# Designing an antibody Fv against the Veg protein

The starting design was an antibody Fv set against the strands and loops of the Veg protein from Fructilactobacillus.

Target: MNLPDIKSWIKGHLGSDIKVTEQAGRKRTNEYEGVLSEVFPAVFIVDLESNEQPAQASFTYSKILTEDIEVTFINKD

Starting design: VH: EVKLLESGGGLVKPGGSLKLSCTASGIAFSKSRMSWVRQIPEKRLEWVASIYIRGNTYYPDSVAGRFTISRDNVRNILYLQMSSLRSEDTALYYCARGVSFDYWGQGTLVTVSS VL: DIVMTQAAFSNPVTLGTSASISCRSTKSLLLDDDYTFLYWYLQKPGQSPQLLIYQGSERFSGVPNRFSSSGSGTDFTLRISRVEAEDVGVYYCAQTLEVPYTFGGGTKLEIK

The two are predicted to dock like this:
């Protein structure tokens, strides 16, 4: 999958529940769960679940291409 | 074509209430963060409310407890219920889309005066 | 709260020359080295604000390439090459990194 295909795939899931797994070194991963809230040309924004202050995370599409992050969409229809 | 149109502004006395509406077309409304931003005439812009895709809402201290943002995802309407209005709430109220406020309406004027 | 600071006026410029407008934040707006939550808006006389620049440096759709923005996580400059009469208005910077979302006080661009 090339970079334009990745961008198109992510854009098609705007507003969906999303899980992002990030490689954190030392064979560790960080996991982010939330809603895909914005799709910009180079990055996408995830609204994270938070009780007090809105939290958000940003990721580049190139990190999907390099497999530094893995993206899974969760349909809760 | 994206269109955001505010309505419901007017003259109200201090302590009064007013409900603003913003109709939206040309955007994926239910999948967008939506916000209200106000502008005191010839003064700075001030963010006053946001509603996130899952329905969480956020406010600055200046309006917290007095203003309530809500949305109707079926009719694509954003609301701002204002109560306990003060003279310093006099402003042009815009609705705006997304993380970047990439689209704005033309605004609806709220005047709070005795 | 993140304070966004702008000068109220730019120096008046001659049509066809460059202008620069500065914005400073009290906290870095760069998240995870990926996205800078800094935006620039133009409010032309009698109009609502319109987005010019997002992500600190990216032009919004339809914005001429004579507009550009540069900066670090706390200091940003909007540059307008070849200023045109339609560029007259008030330029605002803003952040949406954390609530309360805040705007600069606006910088009025004037033509000589």
């Amino acid at each position: 999958m090339n970079l334009p295909d990745i961008k198109s795939w992510i854009k098609g899931h705007l507003g969906s529940d999303i899980k992002v797994t990030e490689q954190a070194g030392r064979k560790r991963t960080n996991e982010y769960e939330g809603v895909l809230s914005e799709v910009f040309p180079a990055v996408f924004i995830v609204d994270l679940e938070s009780n007090e202050q809105p939290a958000q995370a940003s990721f580049t599409y190139s990190k999907i291409l390099t497999e530094d992050i893995e993206v899974t969409f969760i349909n809760k229809d | 074509e994206v269109k955001l149109l505010e309505s419901g502004g007017g003259l109200v006395k201090p302590g009064g209430s007013l409900k603003l509406s913003c109709t939206a077309s040309g955007i994926a409304f239910s999948k967008s963060r939506m916000s209200w931003v106000r502008q005191i005439p010839e003064k700075r812009l001030e963010w006053v409310a946001s509603i996130y895709i899952r329905g969480n809402t956020y406010y600055p201290d200046s309006v917290a407890g007095r203003f309530t943002i809500s949305r109707d995802n079926v009719r694509n309407i954003l609301y701002l219920q204002m109560s306990s209005l003060r003279s310093e709430d006099t402003a042009l109220y815009y609705c705006a889309r997304g993380v970047s406020f990439d689209y704005w309406g033309q605004g609806t004027l709220v005047t709070v005066s005795s | 709260d993140i304070v966004m600071t702008q000068a109220a006026f730019s120096n008046p410029v001659t049509l066809g020359t460059s202008a620069s407008i500065s914005c400073r934040s009290t906290k870095s707006l760069l998240l995870d080295d990926d996205y800078t939550f800094l935006y620039w808006y133009l409010q032309k006389p009698g109009q609502s604000p319109q987005l010019l620049i997002y992500q600190g440096s990216e032009r919004f759709s339809g914005v001429p390439n004579r507009f550009s923005s540069s900066g670090s996580g706390t200091d940003f400059t909007l540059r307008i090459s070849r200023v045109e009469a339609e560029d007259v208005g008030v330029y605002y910077c803003a952040q949406t990194l954390e609530v309360p979302y805040t705007f600069g006080g606006g910088t009025k661009l004037e033509i000589k």

Numbering runs sequentially along each chain, and residues without a chain label belong to the target. All structures and binding effects here were computed, not measured.

Heavy-chain Arg33, Arg54 and Arg97 formed salt bridges with the target's Asp47, Asp17 and Glu38, respectively. Light-chain Tyr35 lay against a hydrophobic patch of Phe40, Val43 and Ile45, while the CDR-L3 backbone hydrogen-bonded to Gln53 and Gln56. Each candidate was built on the template, meaning the best design so far.

## Candidate 1

The edits were heavy-chain R54V + Y58V + G98N. The arginine had paired with Asp17, the tyrosine had rested on Pro54, and the glycine had grazed Glu38. Together they rendered the binder far less potent in predicted binding. No reliable pose emerged. Losing both a salt bridge and an aromatic ring plausibly contributed.

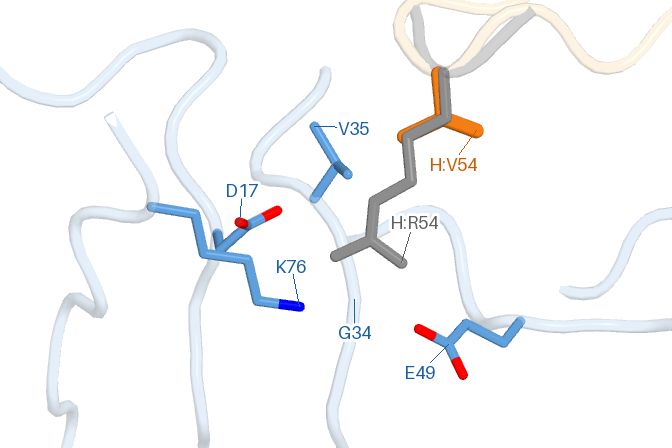
Heavy-chain R54V overlaid on the earlier pose near Asp17, Val35 and Glu49, with the old side chain gray, the new one orange and target residues blue. In every panel, a dashed line is a polar contact in that particular model; the discussion ignores those that don't recur across predictions.

## Candidate 2

In light-chain Y54F + G56E, the framework tyrosine had touched Phe40 and Pro41, and the glycine had lacked a steady contact. Predicted affinity was higher than the template's, and both edits were kept.

The phenylalanine retained both partners, suggesting that the hydroxyl was dispensable, while the glutamate stayed off the target. Elsewhere, light-chain Leu31 and Asp32 gained hydrogen bonds to Ser58. Neither edit could be credited alone.

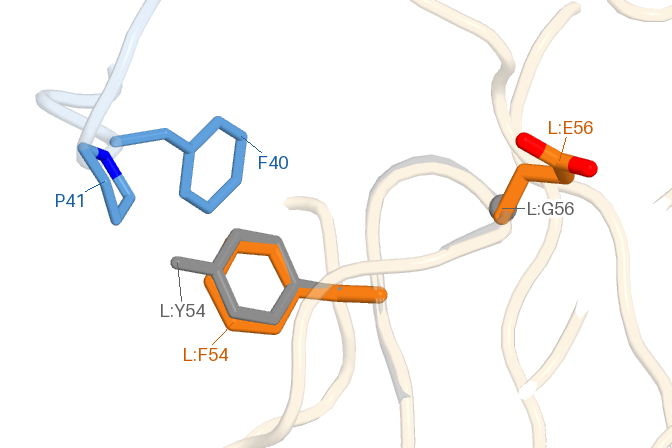
Light-chain Y54F + G56E, shown with target Phe40 and Pro41.

## Candidate 3

Heavy-chain I53T + light-chain Y35L replaced an isoleucine lying on Val35 and Ser37 and the tyrosine covering the Phe40 patch. The computed verdict was strongly detrimental. The complex could not be modelled with confidence, perhaps because both smaller side chains buried less nonpolar surface.

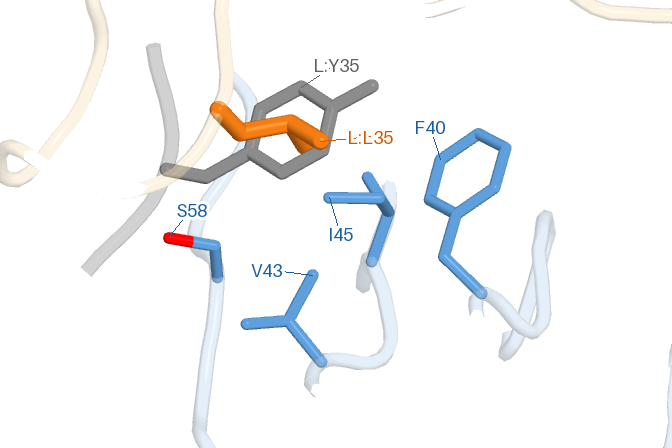
Light-chain Y35L beside target Phe40, Val43, Ile45 and Ser58.

## Candidate 4

Heavy-chain Y52L + R54S removed a ring contacting Asp47 and Pro54 and an arginine that now bridged Asp17 and Glu49. In silico, affinity declined relative to the template.

The leucine touched only Asp47, and the serine found no lasting partner. This acidic edge probably suited a long, positive side chain better.

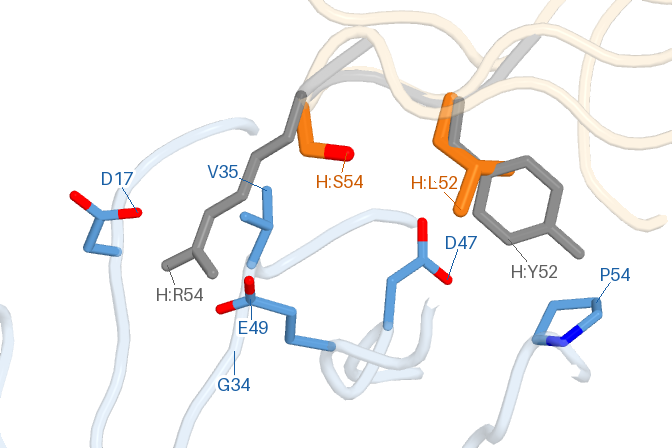
Heavy-chain Y52L + R54S among target Asp17, Asp47, Glu49 and Pro54.

## Candidate 5

The next change was heavy-chain Y58F + light-chain Y35D. The first tyrosine had lain against Gln53 and Pro54, the second against the Phe40 patch. The predicted outcome for binding was a decline.

The phenylalanine preserved its contacts. The aspartate kept Val43 and hydrogen-bonded to Ser58 but gave up Phe40 and Ile45. A short, charged group on a hydrophobic surface was the likelier cause.

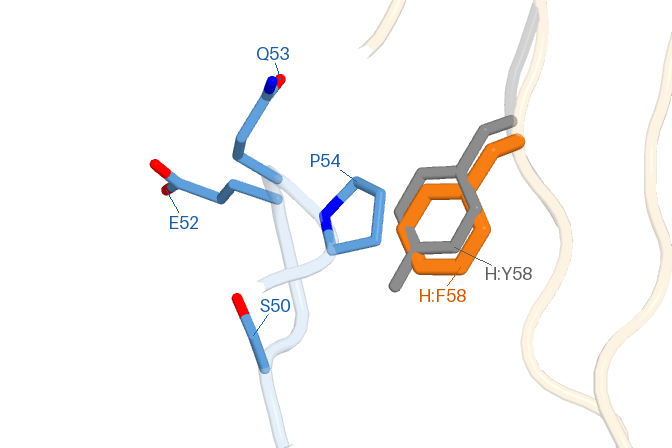
Heavy-chain Y58F beside target Ser50, Glu52, Gln53 and Pro54.

## Candidate 6

Heavy-chain Y52H + S100Y altered the ring on Asp47 and Pro54 and a serine touching Phe40. Predicted affinity stood far below the template's, and no dependable pose was found. Histidine may have been too polar against the proline, or tyrosine too bulky for the serine's space.

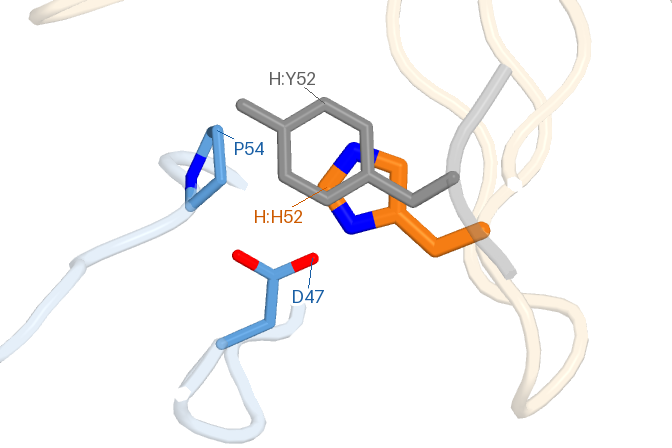
Heavy-chain Y52H with target Asp47 and Pro54.

## Candidate 7

Heavy-chain Y52T + light-chain L31V + D34Y changed that ring again, along with a leucine contacting Gln56, Ala57 and Ser58 and an aspartate paired with Lys63. The edits made the binder less potent in the model.

The pose shifted. The threonine hydrogen-bonded to Glu49, the valine lost steady contact, and the new tyrosine only brushed Lys63. Heavy-chain Arg97 also lost Glu38. The shorter threonine and valine may have failed to hold the original seating.

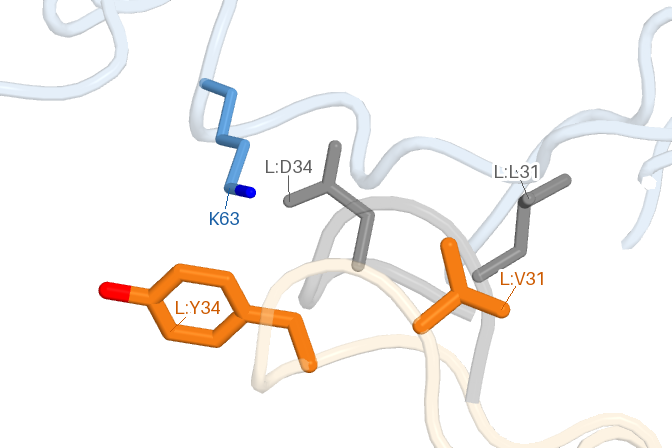
Light-chain L31V + D34Y near target Lys63, with the old binder overlaid on the new pose.

## Candidate 8

In heavy-chain K31A + S100A + light-chain D34T, the lysine had touched Leu14 and Gly15, the serine Phe40, and the aspartate Thr60 and Lys63. Predicted affinity was higher, and this candidate became the template.

The alanines kept Leu14 and Phe40, respectively, and the threonine settled against Ser58 and Phe59. The Lys63 salt bridge thus appeared expendable. Small, uncharged side chains may have been easier to bury, although no edit was tested alone.

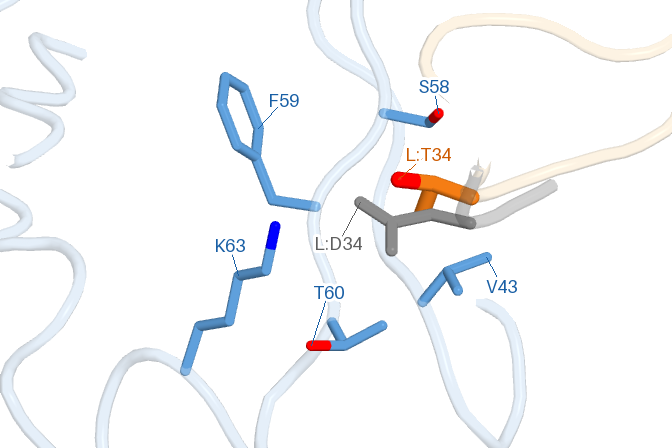
Light-chain D34T near target Ser58, Phe59, Thr60 and Lys63.

## Candidate 9

Heavy-chain R33L + Y58I replaced the arginine bonded to Asp47 and Gln56 and the tyrosine on Pro54. The prediction judged the pair highly detrimental and yielded no trustworthy pose. Leucine could supply neither the arginine's charge nor its hydrogen bonds, and isoleucine lacked a flat ring; either loss could have mattered.

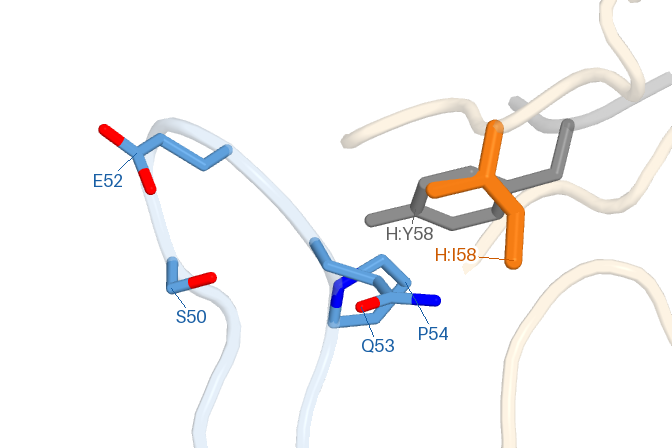
Heavy-chain Y58I near target Ser50, Glu52, Gln53 and Pro54.

## Candidate 10

Heavy-chain I53N + light-chain T34N + V99Q introduced three amides. The isoleucine had touched Val35 and Ser37, the threonine Ser58 and Phe59, and the valine Gln53 and Pro54. In silico, affinity fell relative to the template.

Heavy-chain Asn53 kept only Val35, light-chain Asn34 had no steady partner, and the glutamine hydrogen-bonded to Gln53 but left Pro54. The polar groups apparently did not repay the lost packing.

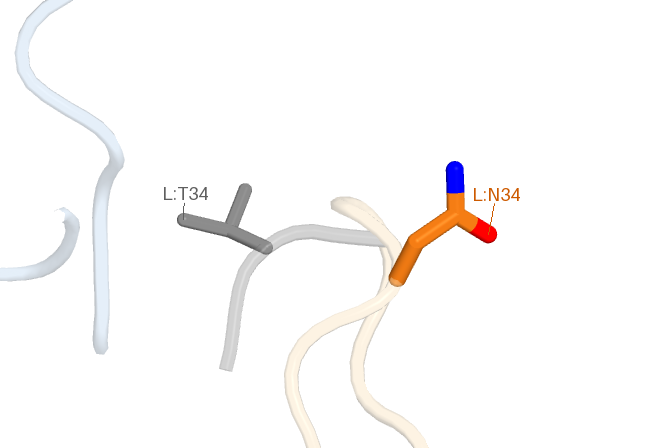
Light-chain T34N, with the old binder overlaid on the new pose and no target residue near enough to draw.

## Candidate 11

The change was heavy-chain G98Q + light-chain V99D, at the glycine skimming Glu38 and the valine beside Gln53 and Pro54. The predicted outcome was a steep decline, without a credible pose. Glutamine may have crowded CDR-H3, or aspartate may have been unwelcome near an already acidic loop of the target.

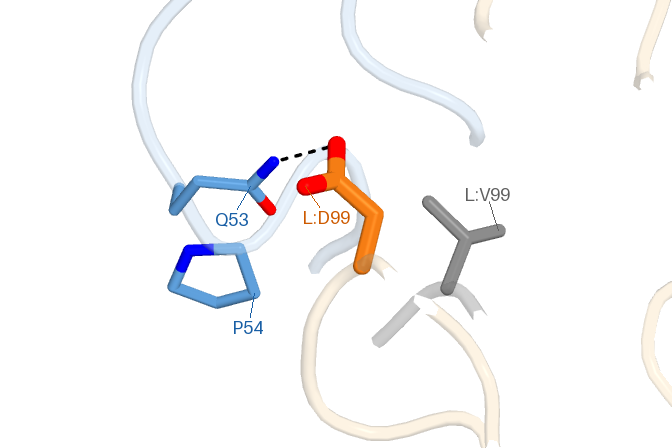
Light-chain V99D beside target Gln53 and Pro54.

## Candidate 12

Heavy-chain Y52F + light-chain V99G edited the ring on Asp47 and Pro54 and the valine whose backbone hydrogen-bonded to Gln53. Predicted affinity stood above the template's, and both edits were carried forward.

The phenylalanine kept both contacts, while the glycine hardly met the target. Heavy-chain Tyr58 gained a hydrogen bond to the Ser50 backbone and a contact with Glu52. Heavy-chain Arg54 traded its bonds to Gly34 and Glu49 for one to the Gly15 backbone. Removing the valine may have let the target's loop settle against CDR-H2.

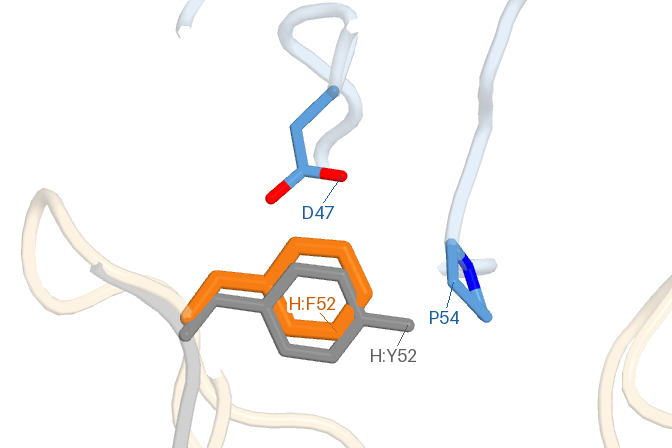
Heavy-chain Y52F with target Asp47 and Pro54.

## Candidate 13

Light-chain F54Y + G99V restored two starting residues, replacing the phenylalanine on Phe40 and Pro41 and the glycine grazing Gln53 and Pro54. This rendered the binder less potent in predicted binding.

The tyrosine touched only Phe40, and the valine met Pro54. Heavy-chain Tyr58 lost Glu52 and heavy-chain Arg54 lost Gly15, so the valine may have undone the previous rearrangement.

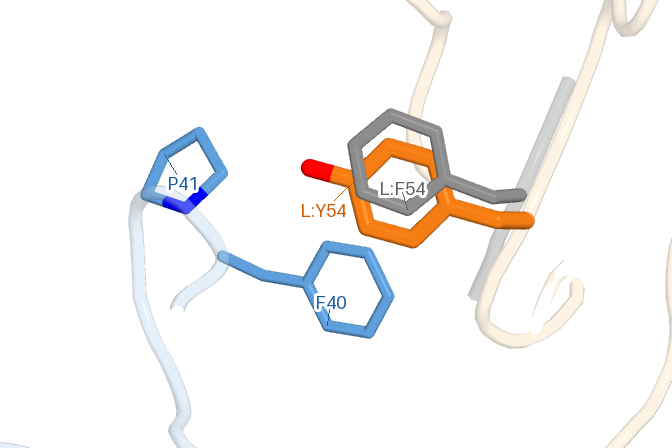
Light-chain F54Y beside target Phe40 and Pro41.

## Candidate 14

Heavy-chain N56H + light-chain G99V changed two residues with only glancing contacts, the asparagine near Glu49 and Ser50 and the glycine near Gln53 and Pro54. Computed affinity was lower than the template's.

The histidine hydrogen-bonded to Glu49 and the valine regained Gln53 and Pro54, yet heavy-chain Arg54 again lost Gly15. The valine, shared with the previous candidate, was the main suspect despite its added contacts.

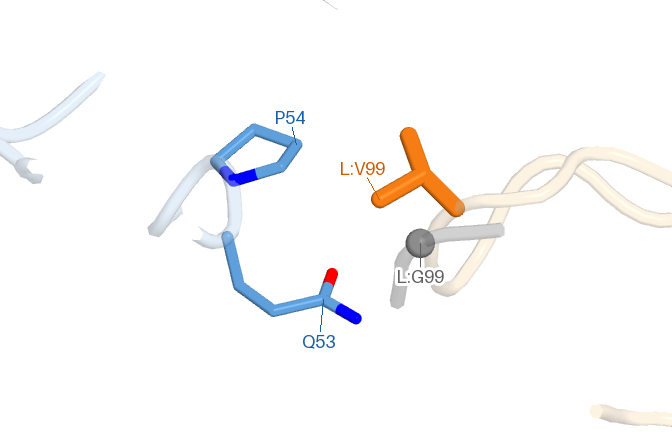
Light-chain G99V beside target Gln53 and Pro54.

## Candidate 15

In heavy-chain V99I + light-chain F54Y, the valine had contacted Glu38 and Phe40, and the phenylalanine Phe40 and Pro41. The computed verdict was inconsequential, so the template stayed.

The isoleucine additionally reached Gln56, while the tyrosine lost Pro41. Either both effects were small or they cancelled.

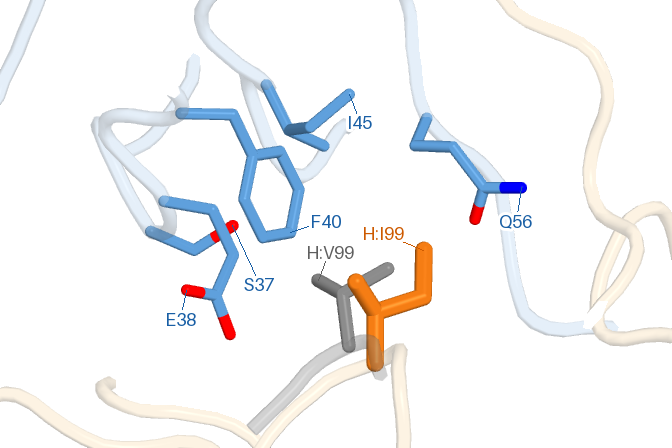
Heavy-chain V99I among target Glu38, Phe40, Ile45 and Gln56.

## The final design

Candidate 12 was the overall best, with a confidently modelled interface and far better predicted binding than the start. It carried heavy-chain K31A + Y52F + S100A and light-chain D34T + Y54F + G56E + V99G.

Final design: VH: EVKLLESGGGLVKPGGSLKLSCTASGIAFSASRMSWVRQIPEKRLEWVASIFIRGNTYYPDSVAGRFTISRDNVRNILYLQMSSLRSEDTALYYCARGVAFDYWGQGTLVTVSS VL: DIVMTQAAFSNPVTLGTSASISCRSTKSLLLDDTYTFLYWYLQKPGQSPQLLIFQESERFSGVPNRFSSSGSGTDFTLRISRVEAEDVGVYYCAQTLEGPYTFGGGTKLEIK

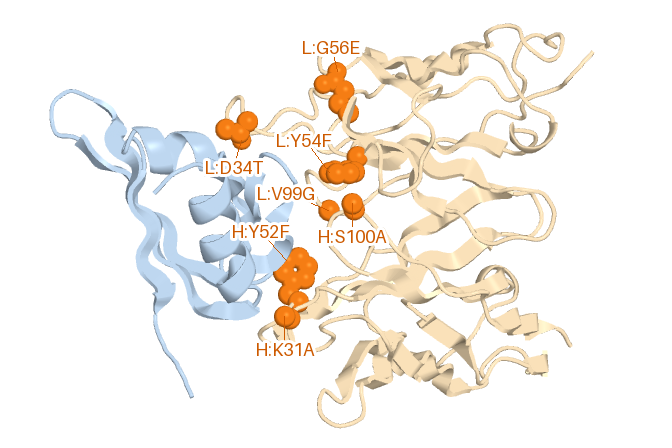
The final complex, with the target pale blue, the binder pale orange and the changed side chains as orange spheres.

## What the target wants

Because edits always came in groups, these preferences are inferences. The predictions favored arginines at heavy-chain 33, 54 and 97, facing the target's Asp47, Asp17 and Glu38. They favored phenylalanine at heavy-chain 52 and tyrosine at heavy-chain 58 around Pro54, and aromatic rings at light-chain 35 and 54 over the Phe40 patch. Heavy-chain Ile53 and light-chain Leu31 supplied further nonpolar packing, and backbone hydrogen bonds from CDR-L3 to Gln56 persisted.

Elsewhere the predictions favored small residues: alanine at heavy-chain 31 and 100, threonine at light-chain 34, and glycine at heavy-chain 98 and light-chain 99. They argued against removing the arginines, replacing interface rings with smaller side chains, putting charge on the hydrophobic patch, or adding bulk at those small positions.